# Design review: a minibinder for a Pasteurellaceae plasmid stabilization protein

The target is a plasmid stabilization protein from Pasteurellaceae, and the sequence used here may be a single domain of it.

Target sequence: MPKAVRLTSKARSNIQEILQNVVEFTGWASSGEKLLREFQEQFDLIGFVPKAGKAGIIAGTREVFCRSYRIVYREYDEFVEITTILHSRRKYP

Starting binder, 65 residues: MKSLKELFKEESKEANKEVEKLKKKLKKDPEYDDTTKKEIVDDFFFFILERALARAERRRERQRR

Backbone model:
Amino acid sequence: MPKAVRLTSKARSNIQEILQNVVEFTGWASSGEKLLREFQEQFDLIGFVPKAGKAGIIAGTREVFCRSYRIVYREYDEFVEITTILHSRRKYP
Amino acid sequence: MKSLKELFKEESKEANKEVEKLKKKLKKDPEYDDTTKKEIVDDFFFFILERALARAERRRERQRR
Repeated sequence: MPKAVRLTSKARSNIQEILQNVVEFTGWASSGEKLLREFQEQFDLIGFVPKAGKAGIIAGTREVFCRSYRIVYREYDEFVEITTILHSRRKYP
Repeated sequence: MKSLKELFKEESKEANKEVEKLKKKLKKDPEYDDTTKKEIVDDFFFFILERALARAERRRERQRR
């Protein structure tokens, strides 16, 4: 059974900010819609295979990439928690 | 004339209010455990954010007429 995937309030805010920037740069709401769906697909995959992500920079986290976006998460017994999403060229941690 | 970014930012603020209303309603609901409540909120967040993008685009199209 796949683990439930949760987003923190920070991760939700990260998604909104990323989408704001994408629609600004492309001029198309559809670019935002595509990226949002790709994030959802990655979150689903993290639930199915929580250990697929590489060991994260912060101890206890794992990371996967969606396009150039770093998705940082923690695995717990009953769920996976997405904590941060940022462009890989941004400072991290 | 507002940019698509500005329109989406406005629609996102309204969407965030809807998420908070759902959280408040679910807090009182004894039928669901905490895990289920969080899943409902996250599913709703994705839905309303997609809707916010669509609403922003429709508003931009109206501005350009």

The site on the target is mostly helical. One stretch runs from Arg12 to Glu24 and another from Ala29 to Phe43, with a loop at Gly27 and Trp28 between them. A strand carrying Val5, Arg6 and Leu7 also forms part of the surface.

The starting binder meets this site with two helices. Its first helix places Leu4, Lys5, Phe8 and Lys9 around target Leu19, Gln20, Val23 and Glu24. Its second runs from the target strand, where binder Lys38 and Asp42 sit, across both target helices to the loop. All structures and binding outcomes described here come from computation, and none has been measured.

## 1. K21E

K21E leaves predicted binding about the same, and the starting binder remains the current lead. Position 21 lies on the binder's first helix, where neither lysine nor glutamate keeps a consistent contact with the target. That probably explains why a full reversal of charge is tolerated.

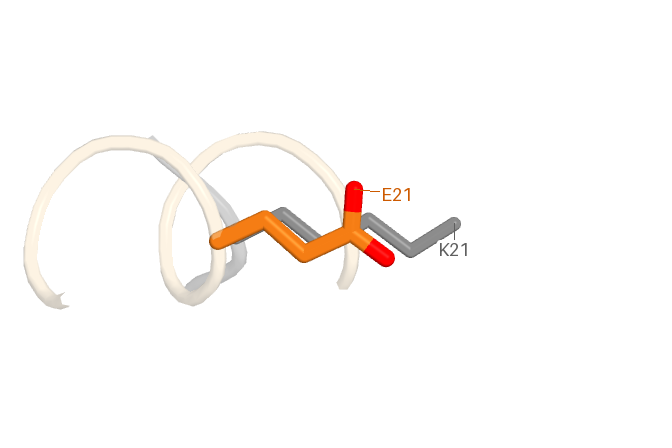
Close-up of K21E, with the old side chain in gray and the new one in orange; target residues, blue in these close-ups, are too distant to appear here. In every panel, a dashed line is a polar contact in that particular model; the discussion ignores those that don't recur across predictions.

## 2. K38I

K38I is predicted to bind better, and this design becomes the current lead. On the binder's second helix, Lys38 rests against target Arg6, and Ile38 does the same. A salt bridge between binder Asp34 and that arginine disappears. The likely benefit is that isoleucine offers a nonpolar surface to the aliphatic part of Arg6 without bringing another positive charge close to it.

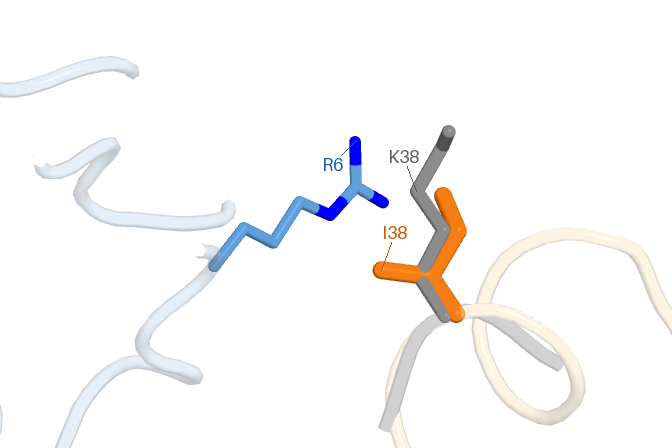
K38I beside target Arg6.

## 3. F45Y

With F45Y, predicted affinity falls sharply, and the edit is dropped. Binder Phe45, in the middle of the second helix, lies against target Arg12, Ile15 and Gln16. Tyrosine stays against Arg12 and forms hydrogen bonds to its backbone and to Gln16, but gives up the packing with Ile15. Elsewhere, binder Glu39 picks up target Ala4, while binder Asp42 loses its packing against target Leu7.

A hydroxyl entering an interface needs room and must shed water. The new hydrogen bonds apparently do not repay those costs.

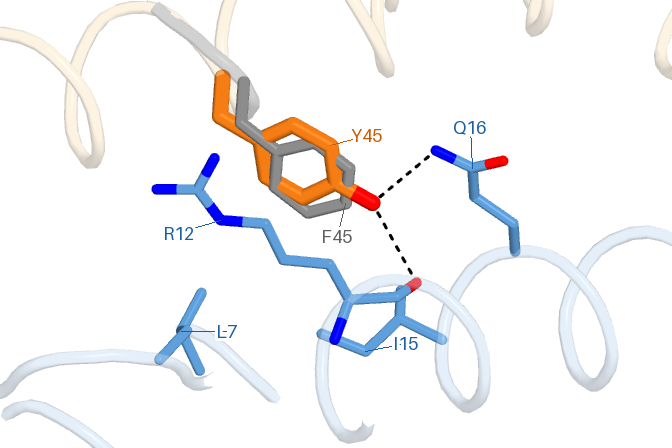
F45Y among target Leu7, Arg12, Ile15 and Gln16.

## 4. N16Y

N16Y brings a large predicted loss, so the current lead keeps its asparagine. Asn16, on the binder's first helix, forms a hydrogen bond with target Gln16, whereas tyrosine only grazes that residue. The much larger ring seems unable to put its polar group where the short amide sits, and it finds little packing in return.

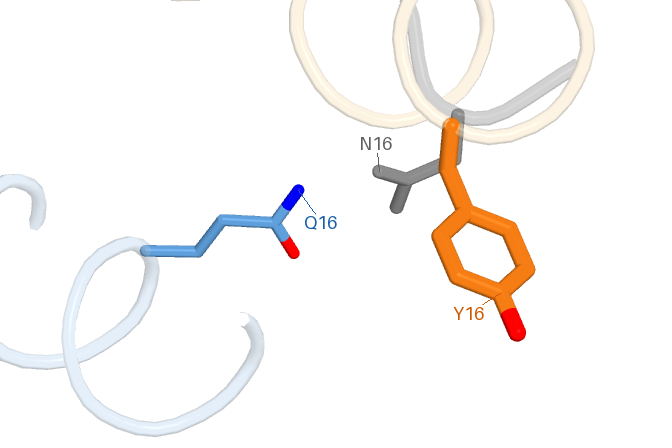
N16Y shown with target Gln16.

## 5. K9S

The K9S design underperforms by a wide margin in silico and is set aside. Lys9, on the binder's first helix, lies along target Gln20. With serine there, the binder cannot be placed reliably on the target, so there are no new contacts to interpret. Serine may be too short to reach Gln20, and it also favors a helix less than lysine does.

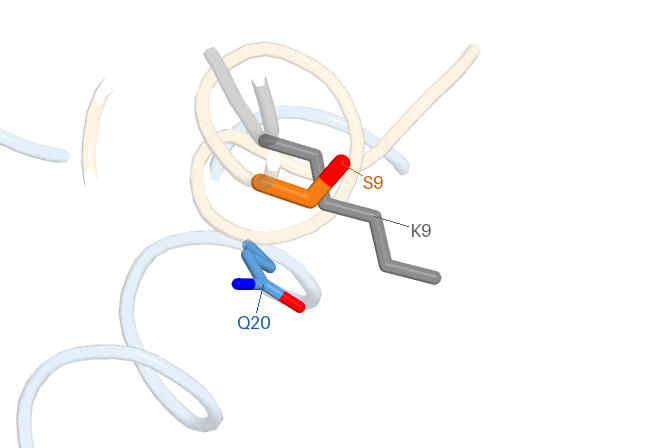
K9S near target Gln20, with the variant superimposed on the earlier design's pose.

## 6. L4V

Computed binding goes down steeply with L4V, and leucine stays. Near the start of the binder's first helix, Leu4 nestles against target Val23, Trp28 and Ala29. Valine keeps Val23 and meets Gly27, but loses Trp28 and Ala29, although binder Leu53 now touches the latter. This hydrophobic corner appears to need the extra length of leucine to engage the tryptophan.

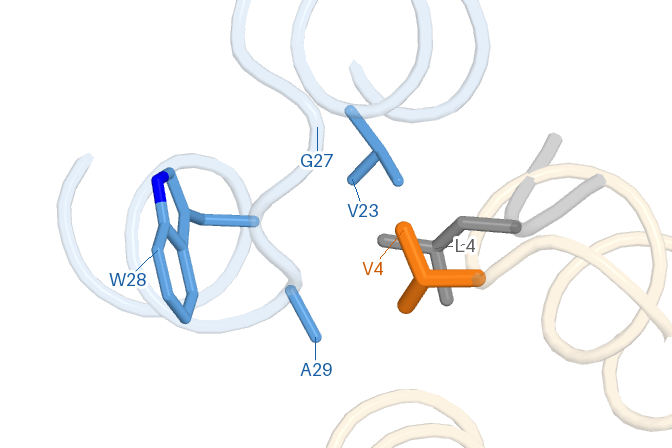
L4V with target Val23, Gly27, Trp28 and Ala29.

## 7. F45L

F45L is predicted to bind far worse and is not kept. Where binder Phe45 fits against target Arg12, Ile15 and Gln16, the leucine design yields no dependable model of the complex. Leucine is nonpolar too, which suggests that the size and flat shape of the ring matter along with its hydrophobicity.

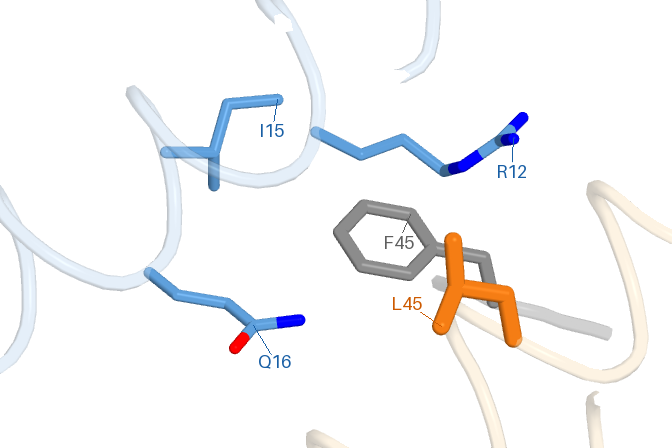
F45L overlaid on the earlier design's pose, with target Arg12, Ile15 and Gln16.

## 8. F45D

F45D produces a heavy predicted loss, leaving the current lead unchanged. The aspartate design has no trustworthy placement on the target. A carboxylate could in principle pair with target Arg12, but the edit removes the ring that covers Arg12, Ile15 and Gln16. A small, strongly hydrated group is probably a poor substitute for that surface.

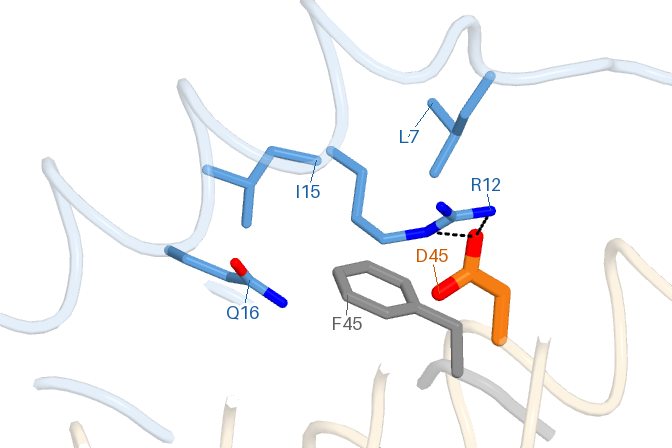
F45D and target Leu7, Arg12, Ile15 and Gln16.

## 9. D42E

With D42E, predicted affinity rises sharply, and the current lead becomes K38I+D42E. On the binder's second helix, Asp42 touches target Leu7, hydrogen-bonds to its backbone and forms a salt bridge with target Arg12. Glutamate preserves all of this and also lies against target Arg6.

The surrounding interface shifts as well. Binder Asn16 gains a hydrogen bond to target Ser13, binder Val19 meets target Arg12, and binder Ile38 reaches target Ala4. In exchange, binder Thr35 loses its hydrogen bond to Arg6, and binder Phe45 moves off target Ile15 and Gln16. The extra methylene may let the carboxylate hold its partners while both binder helices settle more comfortably, though no single contact can be credited.

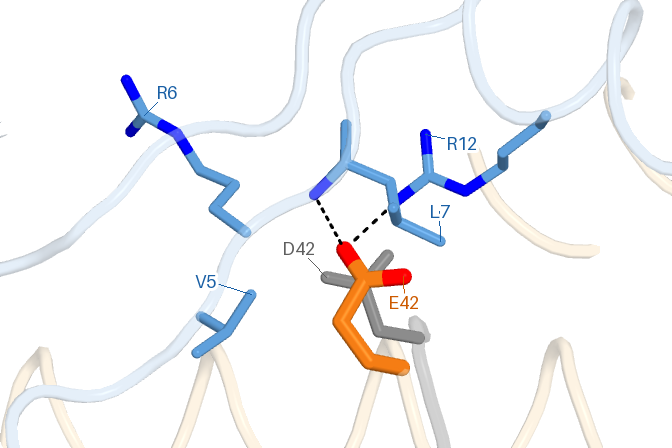
D42E alongside target Val5, Arg6, Leu7 and Arg12.

## 10. S12H

S12H falls far behind the current lead in computed binding and is discarded. Ser12, on the binder's first helix, only brushes target Gln16, and the histidine design gives no reliable bound arrangement. One possible reading is that the gap here accommodates serine but is too narrow for an imidazole ring. A residue that makes little contact is not necessarily free to grow.

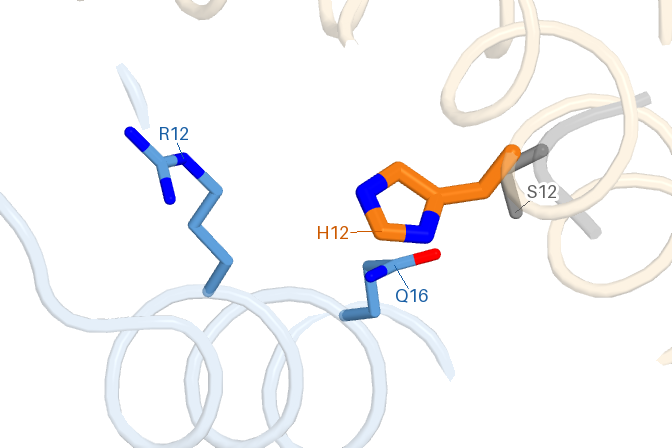
S12H placed on the earlier design's pose, next to target Arg12 and Gln16.

## 11. I38N

The I38N design is predicted to bind much worse, so isoleucine is retained. In the current lead, binder Ile38 sits against target Ala4, Arg6 and Phe79. Asparagine keeps Arg6 and adds a hydrogen bond to the backbone of target Val5, but loses Ala4 and Phe79. Taken with the earlier comparison to lysine, this suggests that nonpolar coverage is worth more here than a polar or charged group.

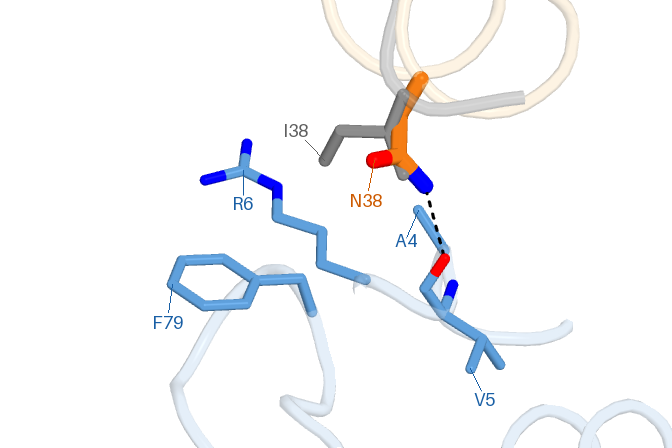
I38N among target Ala4, Val5, Arg6 and Phe79.

## 12. E42W

E42W performs about level with the current lead in silico, and glutamate stays. Tryptophan gives up the salt bridge to target Arg12, the backbone hydrogen bond to Leu7 and the contact with Arg6. It spreads instead over target Val5, Leu7 and Phe43. Arg12 finds other partners, a hydrogen bond with binder Asn16 and a salt bridge with binder Glu20, while binder Leu49 loses touch with target Gln16.

Hydrophobic burial and the rearranged polar contacts seem to offset what is lost. Both glutamate and tryptophan extend farther than aspartate, so reach may be their shared advantage.

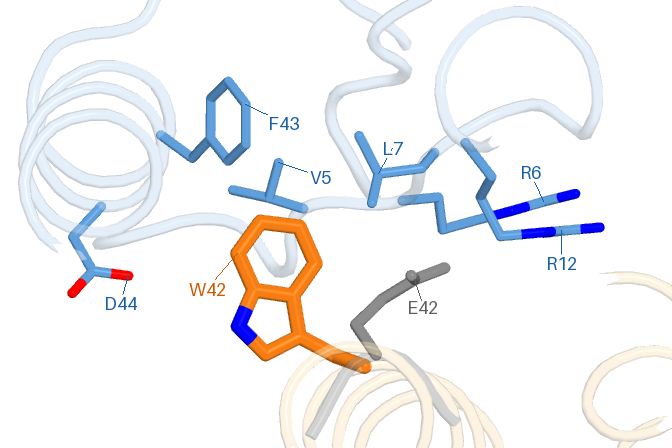
E42W surrounded by target Val5, Arg6, Leu7, Arg12, Phe43 and Asp44.

## 13. F8Y

Predicted affinity falls a long way with F8Y, and the edit is rejected. On the binder's first helix, both Phe8 and Tyr8 lie against target Leu19 and Gln20. Farther along, binder Asn16 loses its hydrogen bond to target Ser13. These contacts do not readily explain so large a loss, although partial burial of the added hydroxyl is a possible cause.

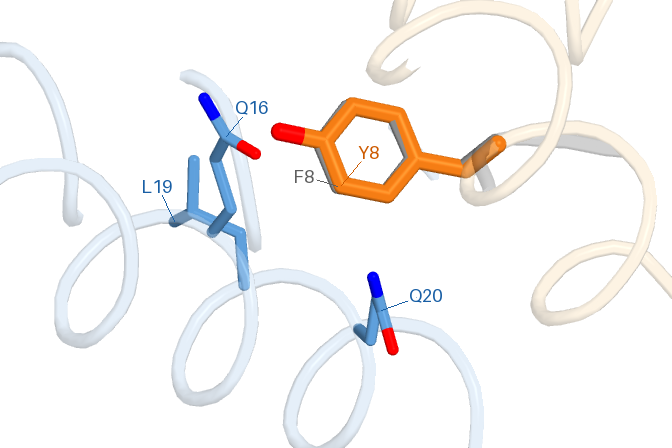
F8Y with target Gln16, Leu19 and Gln20.

## 14. F45Y

F45Y, now made on K38I+D42E, again gives a large predicted loss and is not adopted. In this background, binder Phe45 rests on target Leu7 and Arg12. Tyrosine keeps both and adds hydrogen bonds to target Gln16 and the Arg12 backbone. However, binder Asn16 parts from target Ser13, and binder Val19 from Arg12. Accommodating the hydroxyl may disturb the binder's first helix, and a loss in both backgrounds argues that the group itself is unwelcome here.

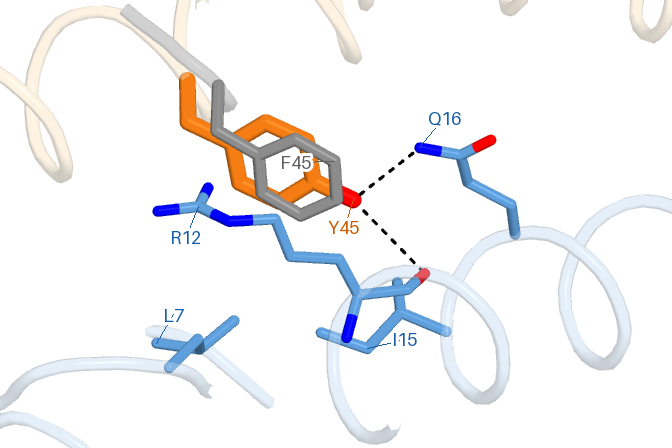
F45Y viewed with target Leu7, Arg12, Ile15 and Gln16.

## 15. K9N

Computed binding is essentially unchanged by K9N, so the current lead stands. Binder Lys9 leans on target Gln20, while asparagine forms a hydrogen bond to it. Binder Leu49 also gains contact with target Leu19.

The positive charge at position 9 therefore looks dispensable. Since asparagine is also a modest helix former, the earlier predicted loss with serine more plausibly reflects a failure to engage Gln20.

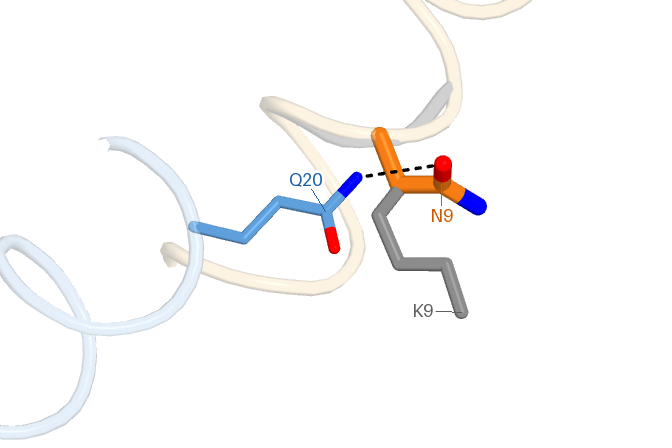
K9N next to target Gln20.

## 16. E57M

E57M underperforms the current lead in silico and is left out. Late in the binder's second helix, Glu57 touches target Ala29, and methionine extends that contact to Trp28. Binder Glu39 and Leu49 also gain packing, against target Ala4 and Leu19 respectively.

On the other side of the balance, binder Glu50 comes close to the similarly charged target Glu33. Binder Asn16 loses its hydrogen bond to target Ser13, and binder Val19 leaves target Arg12. The added packing seems to come with a shift of the binder that costs more than it returns.

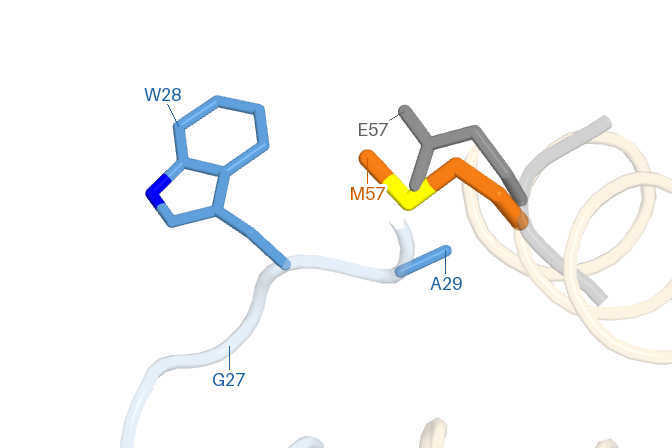
E57M beside target Gly27, Trp28 and Ala29.

## 17. F45M

With F45M, computed binding goes down drastically, and phenylalanine remains. Binder Phe45 contacts target Leu7 and Arg12 in the current lead, but the position of the methionine design on the target is too uncertain to read. A flexible nonpolar chain appears to serve no better than leucine. All the edits at this position are consistent with a need for a rigid aromatic ring without a polar tip.

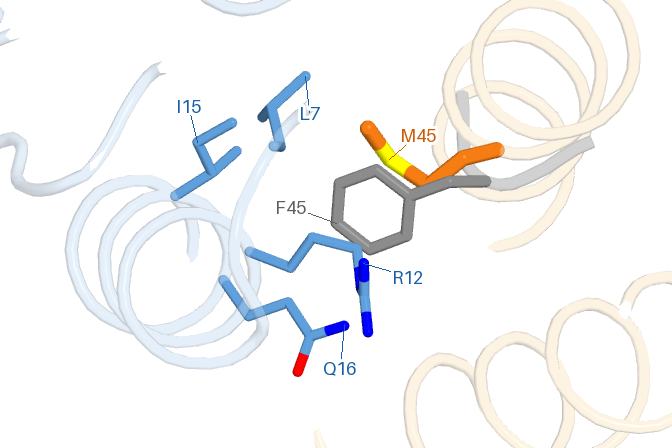
F45M among target Leu7, Arg12, Ile15 and Gln16.

## 18. E50Y

E50Y yields a predicted gain and joins the current lead. Glu50, on the binder's second helix, forms a salt bridge with target Arg37 in the starting complex, but in K38I+D42E it merely skims target Leu36 and Gln40. Tyrosine lies along target Glu33, Leu36, Arg37 and Gln40, with hydrogen bonds to Gln40 and the Arg37 backbone.

The ring probably fills underused space along this target helix, whose mix of aliphatic and polar groups suits tyrosine. Unlike the tyrosines at binder positions 8 and 45, this one brings substantial new packing along with its hydroxyl.

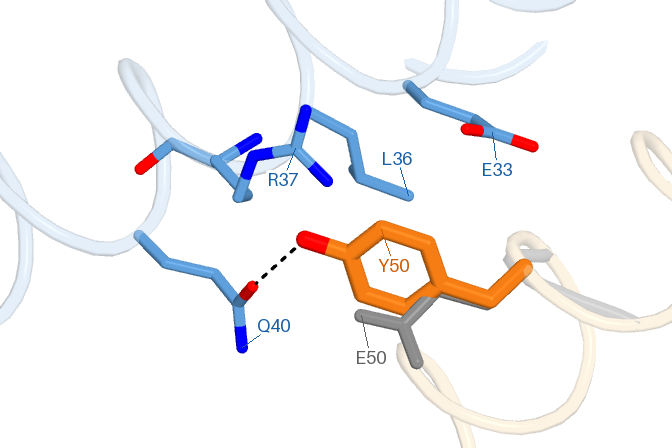
E50Y with target Glu33, Leu36, Arg37 and Gln40.

## The best design

The best design overall is K38I+D42E+E50Y. It is predicted to bind far better than the starting binder, and its interface is modelled with confidence. All three edits lie on the second helix, and D42E gives the largest predicted step.

Final sequence: MKSLKELFKEESKEANKEVEKLKKKLKKDPEYDDTTKIEIVEDFFFFILYRALARAERRRERQRR

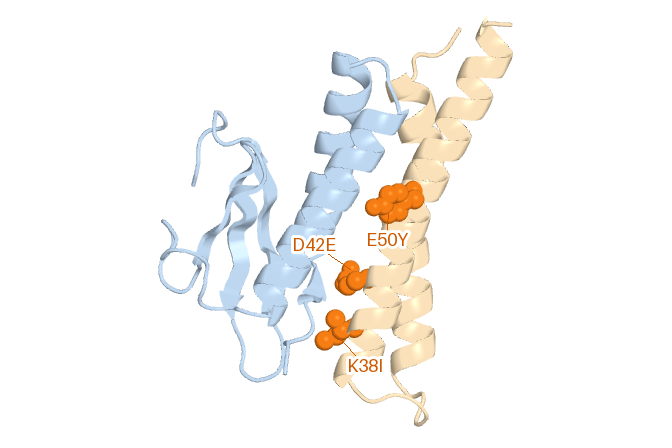
The whole final complex, with the target in pale blue, the binder in pale orange and the side chains that differ from the start as orange spheres.

## What this target wants from a binder

At the target strand, the predictions favor a nonpolar side chain at binder position 38, where isoleucine covers target Ala4, Arg6 and Phe79. Position 42 appears to need more reach than aspartate offers. Glutamate links the target's Leu7 backbone with Arg12, and tryptophan is a comparable hydrophobic alternative.

Across the target helices, the predictions favor phenylalanine at binder positions 8 and 45, leucine at position 4 against target Val23 and Trp28, and tyrosine at position 50 along target Glu33 to Gln40. Binder Phe46, Leu49 and Leu53 complete the modelled hydrophobic face, and binder Lys5 pairs with target Glu24, though these residues are untested. Among the polar positions, lysine or asparagine at 9 serves target Gln20, and asparagine at 16 bonds to target Ser13.

The predictions argue against replacing Phe45, adding a hydroxyl to Phe8, shortening Leu4 to valine or Lys9 to serine, and making position 38 polar. They also disfavor histidine at 12, tyrosine at 16 and methionine at 57. An added hydrogen bond alone is a poor guide to predicted affinity here, and the favored edits retain or extend the packing of the residue they replace.